Minibinder design against a Merdibacter C-GCAxxG-C-C family protein

The target was a C-GCAxxG-C-C family protein from Merdibacter, possibly a single domain of it.

Target sequence: MNTNTMATLKEKAAEYYMDGYNCAECILHAANEQWQLGLSEADMRLVSGFGAGMQCGDICGALAASVCVISRKIVRTKAHDCPALQPLVQQMISAFEQAAQARTCARIRPRAFNETTRCLTTVETAADILEQLMHAQEEMDALM

Starting binder sequence: KKKLGEMSPEEQKKLYQKVYSAVIAGAIKAARSGNLSSEERREIIRRELREFLRRNGLEDLLFN

Backbone model:
């Protein structure tokens, strides 16, 4: 039995991904569990279409879902009233692109895909960066 | 002394930009070497943030 206090977001997302959720869904499910985001099953289905780069090889679904998690955690009313939103999202995208060497499914997949684990390493990369950014965000919140 | 909450939104945005860029790069590099728990990764972030604030003359934020 895995304890949530010791499991990383990467480990949780990997479990959901290998249980059949797509790259976007696994990120959101793992984050919902990790941070008690209060998302219903219906809420989480909003990201299903981000899989496979929005079904057309565009922006990585794991990256897109990570942006959803950032928004859910820090935006209390609207985006323009949240000074941290743009910096966090920009850093998420920048760090992900450095690690994955691209930001789109079409460019990532030739390197990262294998038939057994599909895009697991890409999911793990997104989850790891997301968790560290959310830790940094929580520490900055404590300074307010 | 200036608390983070007393900064204008534009000042906060600029500080967040610098903080998240510097801290996350260091944390990723430090975490590559081992199997770290979520709490251990959080401690690395906390340490990196404090060092960043000290290095940039912003350590007063840690005491408010």
């Amino acid at each position: 039995m895995n304890t949530n206090t010791m499991a990383t977001l990467k480990e949780k997302a990997a479990e959901y991904y290998m249980d059949g959720y797509n790259c976007a869904e696994c990120i959101l499910h793992a984050a919902n569990e990790q941070w008690q985001l209060g998302l219903s099953e219906a809420d989480m289905r909003l990201v299903s279409g981000f899989g496979a780069g929005m079904q057309c090889g565009d922006i990585c679904g794991a990256l897109a879902a990570s942006v959803c998690v950032i928004s859910r955690k820090i935006v209390r009313t609207k985006a323009h009233d949240c000074p941290a939103l743009q910096p966090l999202v920009q850093q998420m995208i920048s760090a992900f692109e450095q690690a994955a060497q691209a930001r789109t499914c079409a460019r990532i997949r030739p390197r990262a895909f294998n038939e057994t684990t599909r895009c697991l390493t890409t999911v793990e990369t997104a989850a790891d960066i997301l968790e560290q950014l959310m830790h940094a965000q929580e520490e900055m919140d404590a300074l307010m | 002394k200036k608390k983070l909450g007393e900064m204008s939104p534009e000042e906060q945005k600029k500080l967040y930009q610098k903080v998240y860029s510097a801290v996350i790069a260091g944390a990723i590099k430090a975490a590559r070497s081992g199997n770290l728990s979520s709490e251990e990764r959080r401690e690395i972030i906390r340490r990196e943030l404090r060092e960043f604030l000290r290095r940039n003359g912003l350590e007063d934020l840690l005491f408010n």

All structures, and the effect of every substitution, were predicted by computer rather than measured.

Trial 1 made Ser38Thr/Leu49Lys in the binder's second helix. Ser38 had hydrogen-bonded to the target's Glu131, and Leu49 had rested against its Glu139 and Met140. The variant ranked far worse than the starting design and could not be placed reliably on the target. A charged lysine may suit the greasy methionine poorly, but neither substitution was tested alone.

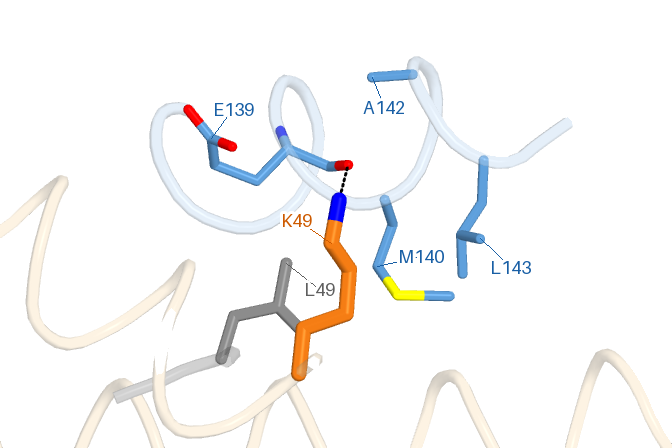
Leu49Lys near the target's Glu139 and Met140, with the old side chain gray, the new one orange and target residues blue. In every panel, a dashed line is a polar contact in that particular model; the text follows the consensus of the predictions, so the two can differ.

Trial 2 was Tyr20Thr, in the first helix, where the tyrosine had spanned the target's Pro87, Leu88, Gln91, Ala136, Gln137 and Met140. It ranked worse, and its position on the target was uncertain. Threonine was probably too short to fill the space between these target helices.

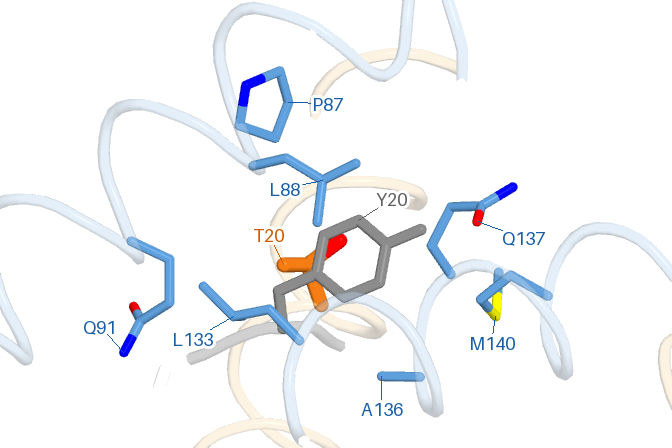
Tyr20Thr, laid onto the earlier pose, with the target's Pro87, Leu88, Gln91 and Met140.

In trial 3, Ile28Gly removed a first-helix side chain that had only grazed the target's Ile129 and Gln132. The ranking held level. Glycine still brushed Gln132, and the isoleucine had apparently contributed little.

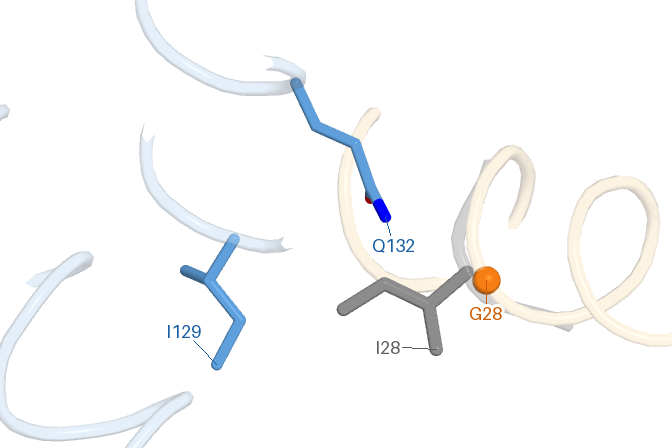
Ile28Gly with the target's Ile129 and Gln132.

Trial 4, Ala27Leu, enlarged the neighboring residue, which had been in faint contact with the target's Gln132. This design ranked worse. Leucine did pack against Gln132, but the binder's Ser38 lost its hydrogen bond to the target's Glu131, so the extra bulk may have nudged the binder out of place.

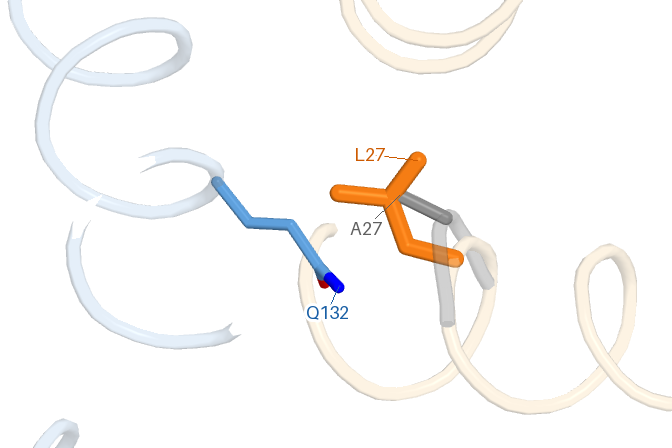
Ala27Leu beside the target's Gln132.

Trial 5 combined Tyr16Leu/Arg42Lys. Tyr16, in the first helix, had covered the target's Pro83, Ala84, Pro87 and Met140. Arg42, in the second, had lain against its His135 and formed salt bridges with Glu138 and Glu139. The pair ranked about the same. Leucine kept those contacts except Pro83, while lysine kept only His135, suggesting that neither the tyrosine ring nor these salt bridges were essential.

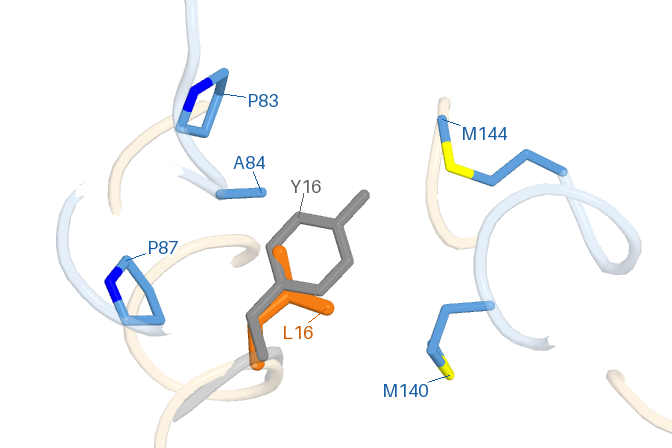
Tyr16Leu with the target's Pro83, Ala84, Pro87 and Met140.

Trial 6 introduced Gln17Tyr/Arg41Gln, one in each helix. Gln17 had touched the target's Pro87, while Arg41 had paired with its Asp128 but also sat near its positively charged Lys10. The variant ranked better and replaced the starting design as the current lead. Tyr17 packed against the target's Pro87 and Gln90 and hydrogen-bonded to the latter, and Gln41 hydrogen-bonded to its Gln132. The binder's Ser37 and Ser38 also engaged the target's Met6. Broader packing, relief of charge repulsion or both could have helped.

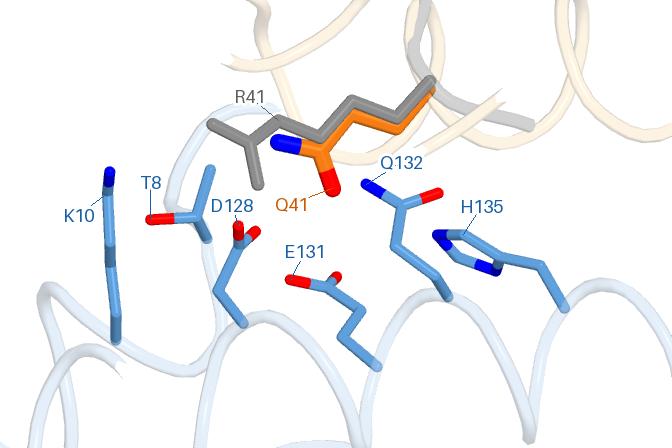
Arg41Gln with the target's Lys10, Asp128 and Gln132.

Trial 7 added Pro9Phe/Ile45Val to that design. Pro9, early in the first helix, had scarcely reached the target's Pro83, and Ile45, in the second, had sat on its His135 and Ala136. Again the design ranked better, and both substitutions were carried forward. Phe9 lay along the target loop at Asp81, Cys82 and Pro83, while Val45 kept the isoleucine's partners. The ring's added surface was a plausible benefit, though this trial could not separate the substitutions.

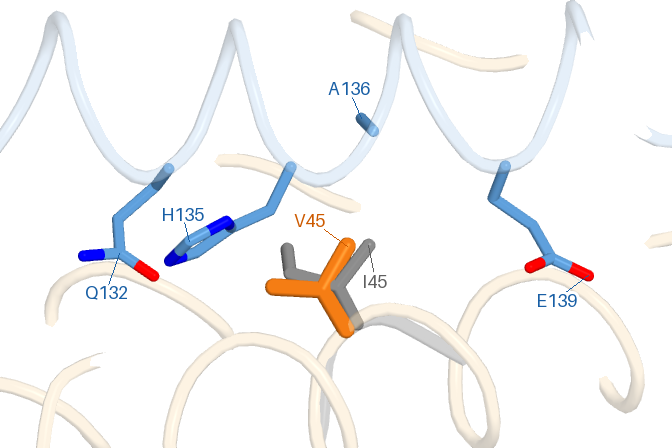
Ile45Val with the target's His135 and Ala136.

Trial 8 tested Leu4Ala/Arg42Trp. Leu4, in the binder's N-terminal loop, had packed against the target's Met140, Leu143 and Met144, and Arg42 had contacted its His135 and formed a salt bridge with Glu138. The result ranked far worse than the current lead. Alanine retained only Met144, tryptophan lay on the target's Gln132 and His135, and the binder's Tyr20 lost the target's Met140. Reduced hydrophobic cover or crowding by tryptophan could have been responsible.

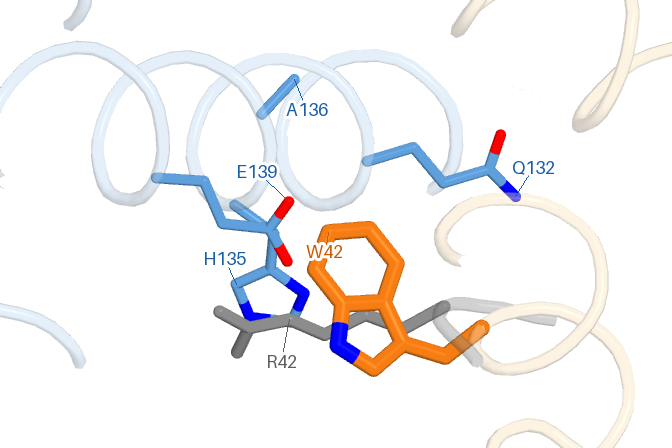
Arg42Trp, with the old binder laid onto the new pose, near the target's Gln132 and His135.

Trial 9 paired Phe9Val/Ser37Leu. Phe9 had covered the target's Asp81, Cys82 and Pro83, and Ser37, in the loop between the binder's helices, had touched the target's Met6. This variant ranked far worse, with no dependable docked arrangement. Its contacts therefore could not show which substitution did the damage.

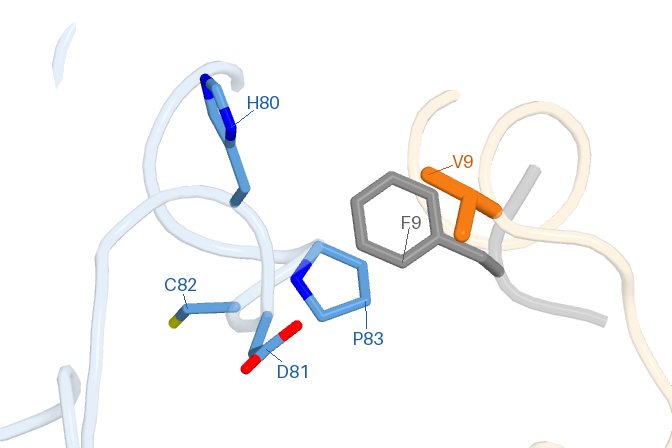
Phe9Val with the target's Asp81, Cys82 and Pro83.

Trial 10 made Phe9Val alone, removing the same ring from the target's Asp81, Cys82 and Pro83. It ranked worse. Valine made no consistent contact, supporting the idea that a large side chain was needed to reach this loop. The drop was smaller than in trial 9, which suggested that Ser37Leu had added harm of its own.

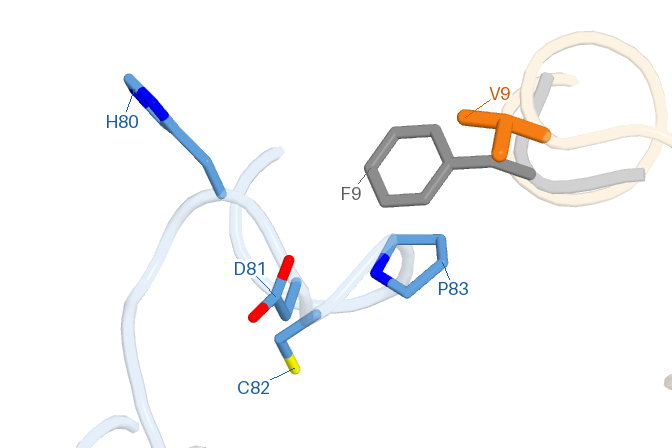
Phe9Val on its own, near the target's His80, Asp81, Cys82 and Pro83.

Trial 11 changed the first helix with Lys13Asn/Ile28Gln. Lys13 had hydrogen-bonded to the target's Gln86 and leaned on its Pro87, and Ile28 now packed against its Ile129. There was no real change in rank. Asn13 hydrogen-bonded to the backbone of the target's Pro83, while Gln28 only skimmed the surface. One polar contact may have stood in for another, and position 28 again seemed undemanding.

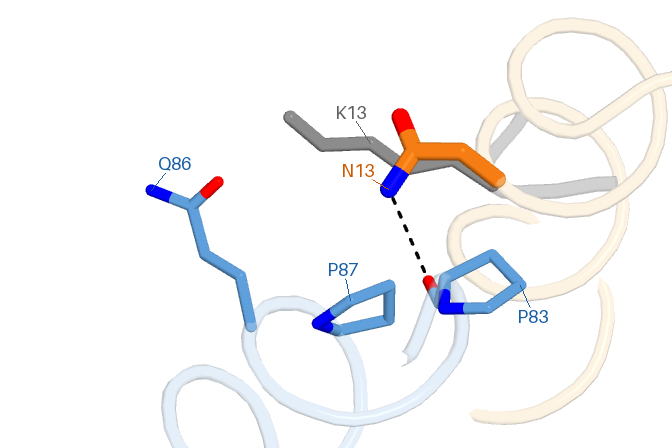
Lys13Asn with the target's Pro83, Gln86 and Pro87.

Trial 12 was Val23Tyr/Ser38Asp. Val23, in the first helix, had just reached the target's Ala136. Ser38 had hydrogen-bonded to the target's Gln34 and Glu131 and, through its backbone, to Met6 and His135. The design ranked far worse. Tyr23 packed against the target's Ala136 and Glu139, but Asp38 lost the serine's hydrogen bonds, and the binder's Tyr17 lost its own. Aspartate may have been repelled by Glu131, or the tyrosine may have wedged the surfaces apart.

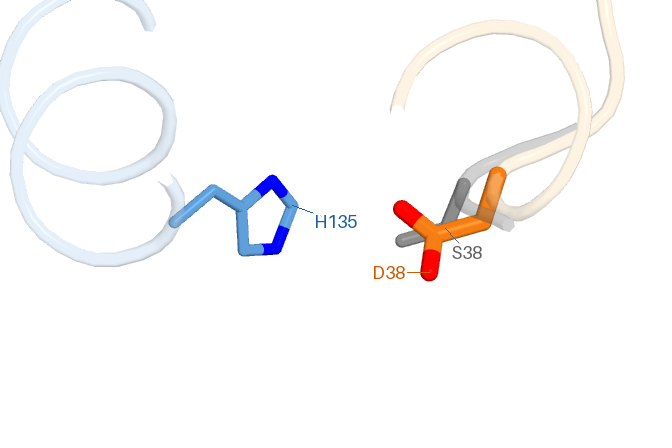
Ser38Asp, with the old binder laid onto the new pose, near the target's His135.

In trial 13, Tyr16Gly stripped away the ring that had lain over the target's Pro83, Ala84, Pro87 and Met140. The variant ranked on a par with the current lead. Glycine kept only a glancing contact with Pro87, while the binder's Lys3 and Leu4 made new contacts at the target's C-terminus. These may have compensated, but the well-packed tyrosine appeared dispensable.

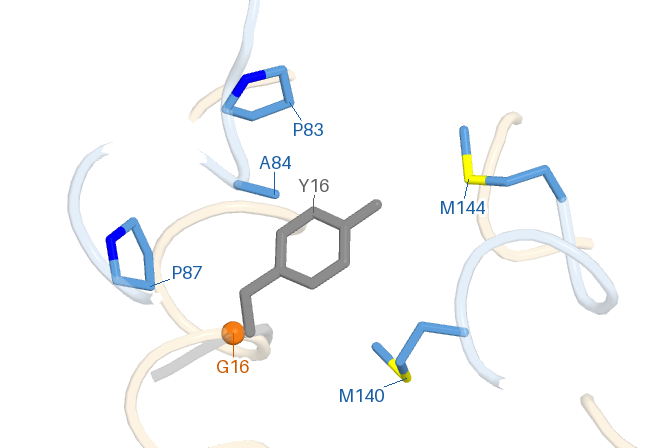
Tyr16Gly with the target's Pro83, Ala84, Pro87 and Met140.

Trial 14, Arg50Lys, altered a second-helix residue that had formed a salt bridge with the target's Glu139. The ranking was essentially unchanged. Lysine found no lasting partner, but the binder's Arg42 took up a bridge to Glu139, probably making up for the loss.

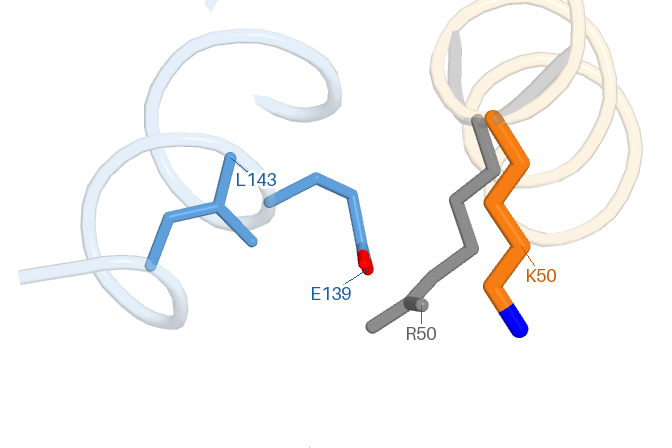
Arg50Lys near the target's Glu139 and Leu143.

Trial 15 made Tyr16Phe/Val45Thr. Tyr16 had contacted the target's Pro83, Ala84, Pro87 and Met140, and Val45 its His135 and Ala136. Together the substitutions ranked worse. Both new residues kept those partners, and Thr45 added a hydrogen bond to the target's Gln132, but the binder's Tyr20 lost the target's Pro87 and Gln91. Since position 16 had tolerated glycine, a polar group in the packed site at 45 was a possible cause, though it was not isolated.

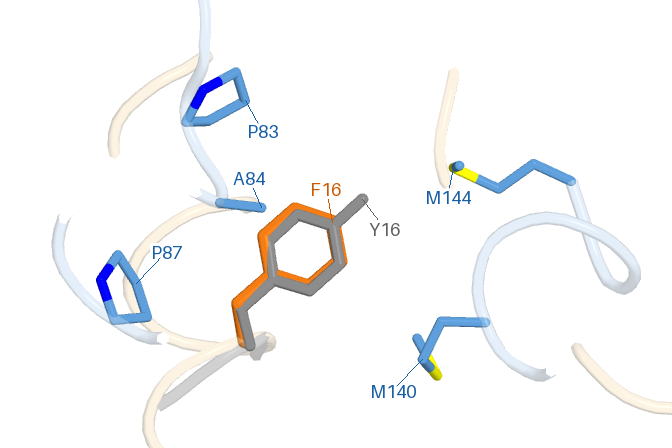
Tyr16Phe with the target's Pro83, Ala84, Pro87 and Met140.

Trial 16 used Arg50Leu to remove the charge that had paired with the target's Glu139. It ranked neither better nor worse. Leucine settled against the target's Leu143, and the binder's Arg42 again bridged to Glu139, so position 50 did not seem to need a charge.

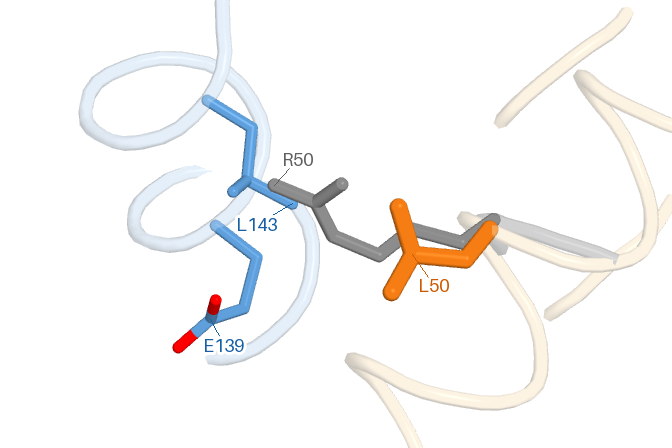
Arg50Leu with the target's Glu139 and Leu143.

Trial 17 combined Tyr20Asn/Leu36Asn. Tyr20 had stretched from the target's Pro87, Leu88 and Gln91 to its Ala136, Gln137 and Met140, whereas Leu36, in the connecting loop, had only brushed its Thr8. The variant ranked far worse. Asn20 retained just Gln91, Asn36 stayed marginal, and the binder's Ile24 lost the target's Gln91 and Gln132. This fitted the poor result with threonine at 20, although Leu36Asn may have contributed.

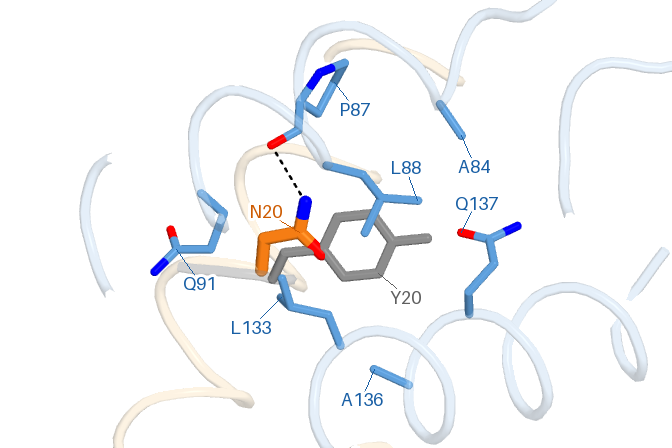
Tyr20Asn with the target's Pro87, Leu88, Gln91 and Ala136.

Trial 18, Tyr20Phe, took only the hydroxyl from the residue lying between the target's Pro87 and Met140. This one ranked about the same. Phenylalanine kept all the tyrosine's partners except Met140. Alongside the threonine and asparagine variants, this suggested that the large ring mattered more than its hydroxyl.

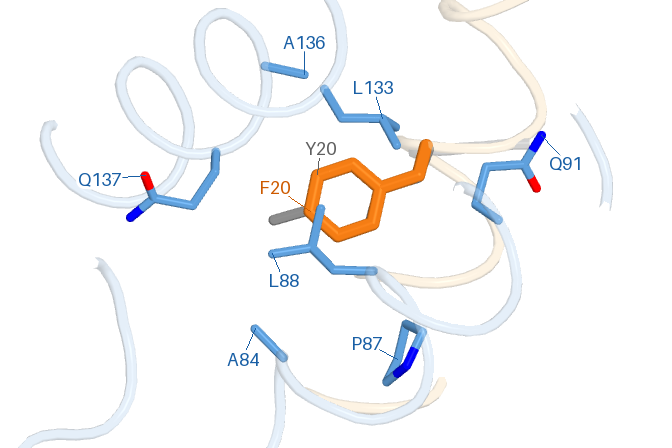
Tyr20Phe with the target's Pro87, Leu88, Gln91, Ala136 and Gln137.

Trial 19 was Tyr16His, at the position facing the target's Pro83, Ala84, Pro87 and Met140. It ranked better and became the current lead. Histidine kept all but Pro83, the binder's Phe9 gained the target's His80, and Arg42 replaced Arg50 in bridging to the target's Glu139. Similar shifts had appeared in variants that ranked no better, so the contacts did not explain the gain.

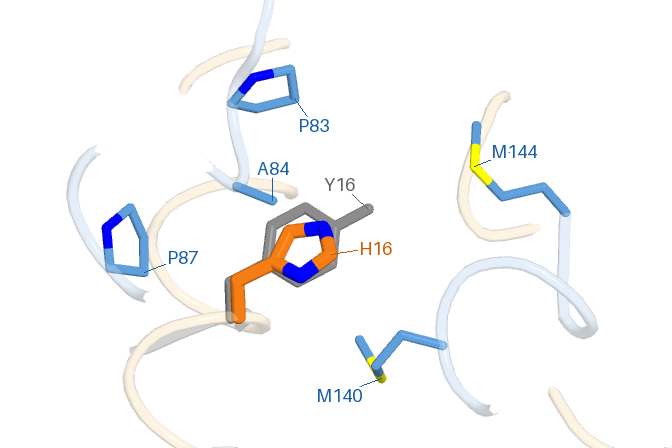
Tyr16His with the target's Pro83, Ala84, Pro87 and Met140.

The best design overall carried Pro9Phe/Tyr16His/Gln17Tyr/Arg41Gln/Ile45Val. It ranked far better than the start, and its interface was predicted with confidence.

Final binder sequence: KKKLGEMSFEEQKKLHYKVYSAVIAGAIKAARSGNLSSEEQREIVRRELREFLRRNGLEDLLFN

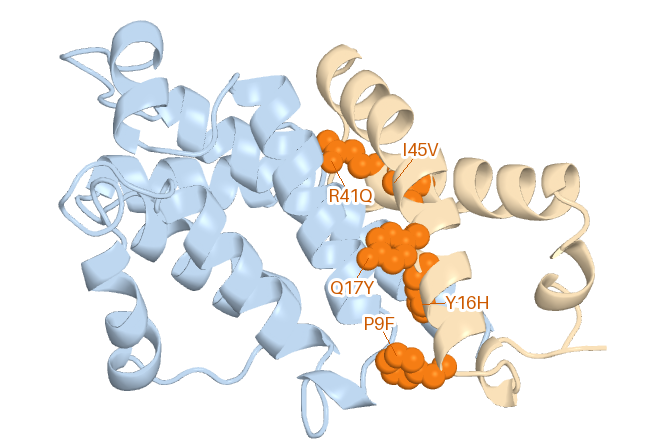
The whole final complex, with the target pale blue, the binder pale orange and side chains that differ from the start as orange spheres.

For this target, the predictions favored an aromatic ring at binder position 20, tyrosine or phenylalanine, between the target's Pro87 and Ala136, and a large residue such as phenylalanine at 9 to reach the target loop around Cys82. Histidine did best at 16. Tyr17 and Gln41, favored as a pair, offered hydrogen bonds to the target's Gln90 and Gln132. The best model also kept Ser38 in its hydrogen-bond network and nonpolar residues at 4, 24, 45 and 49 against the target's C-terminal helix and tail, though these were not tested singly. Binder positions 28 and 50 were tolerant, as 13 appeared to be, and individual salt bridges seemed replaceable.

The predictions argued against small polar residues at binder position 20, valine at 9, leucine at 27 and probably leucine at 37. On the weaker evidence of paired substitutions, they also discouraged bulky rings at 23 or 42, shortening Leu4, replacing Ser38, and polar or charged side chains at 45 or 49.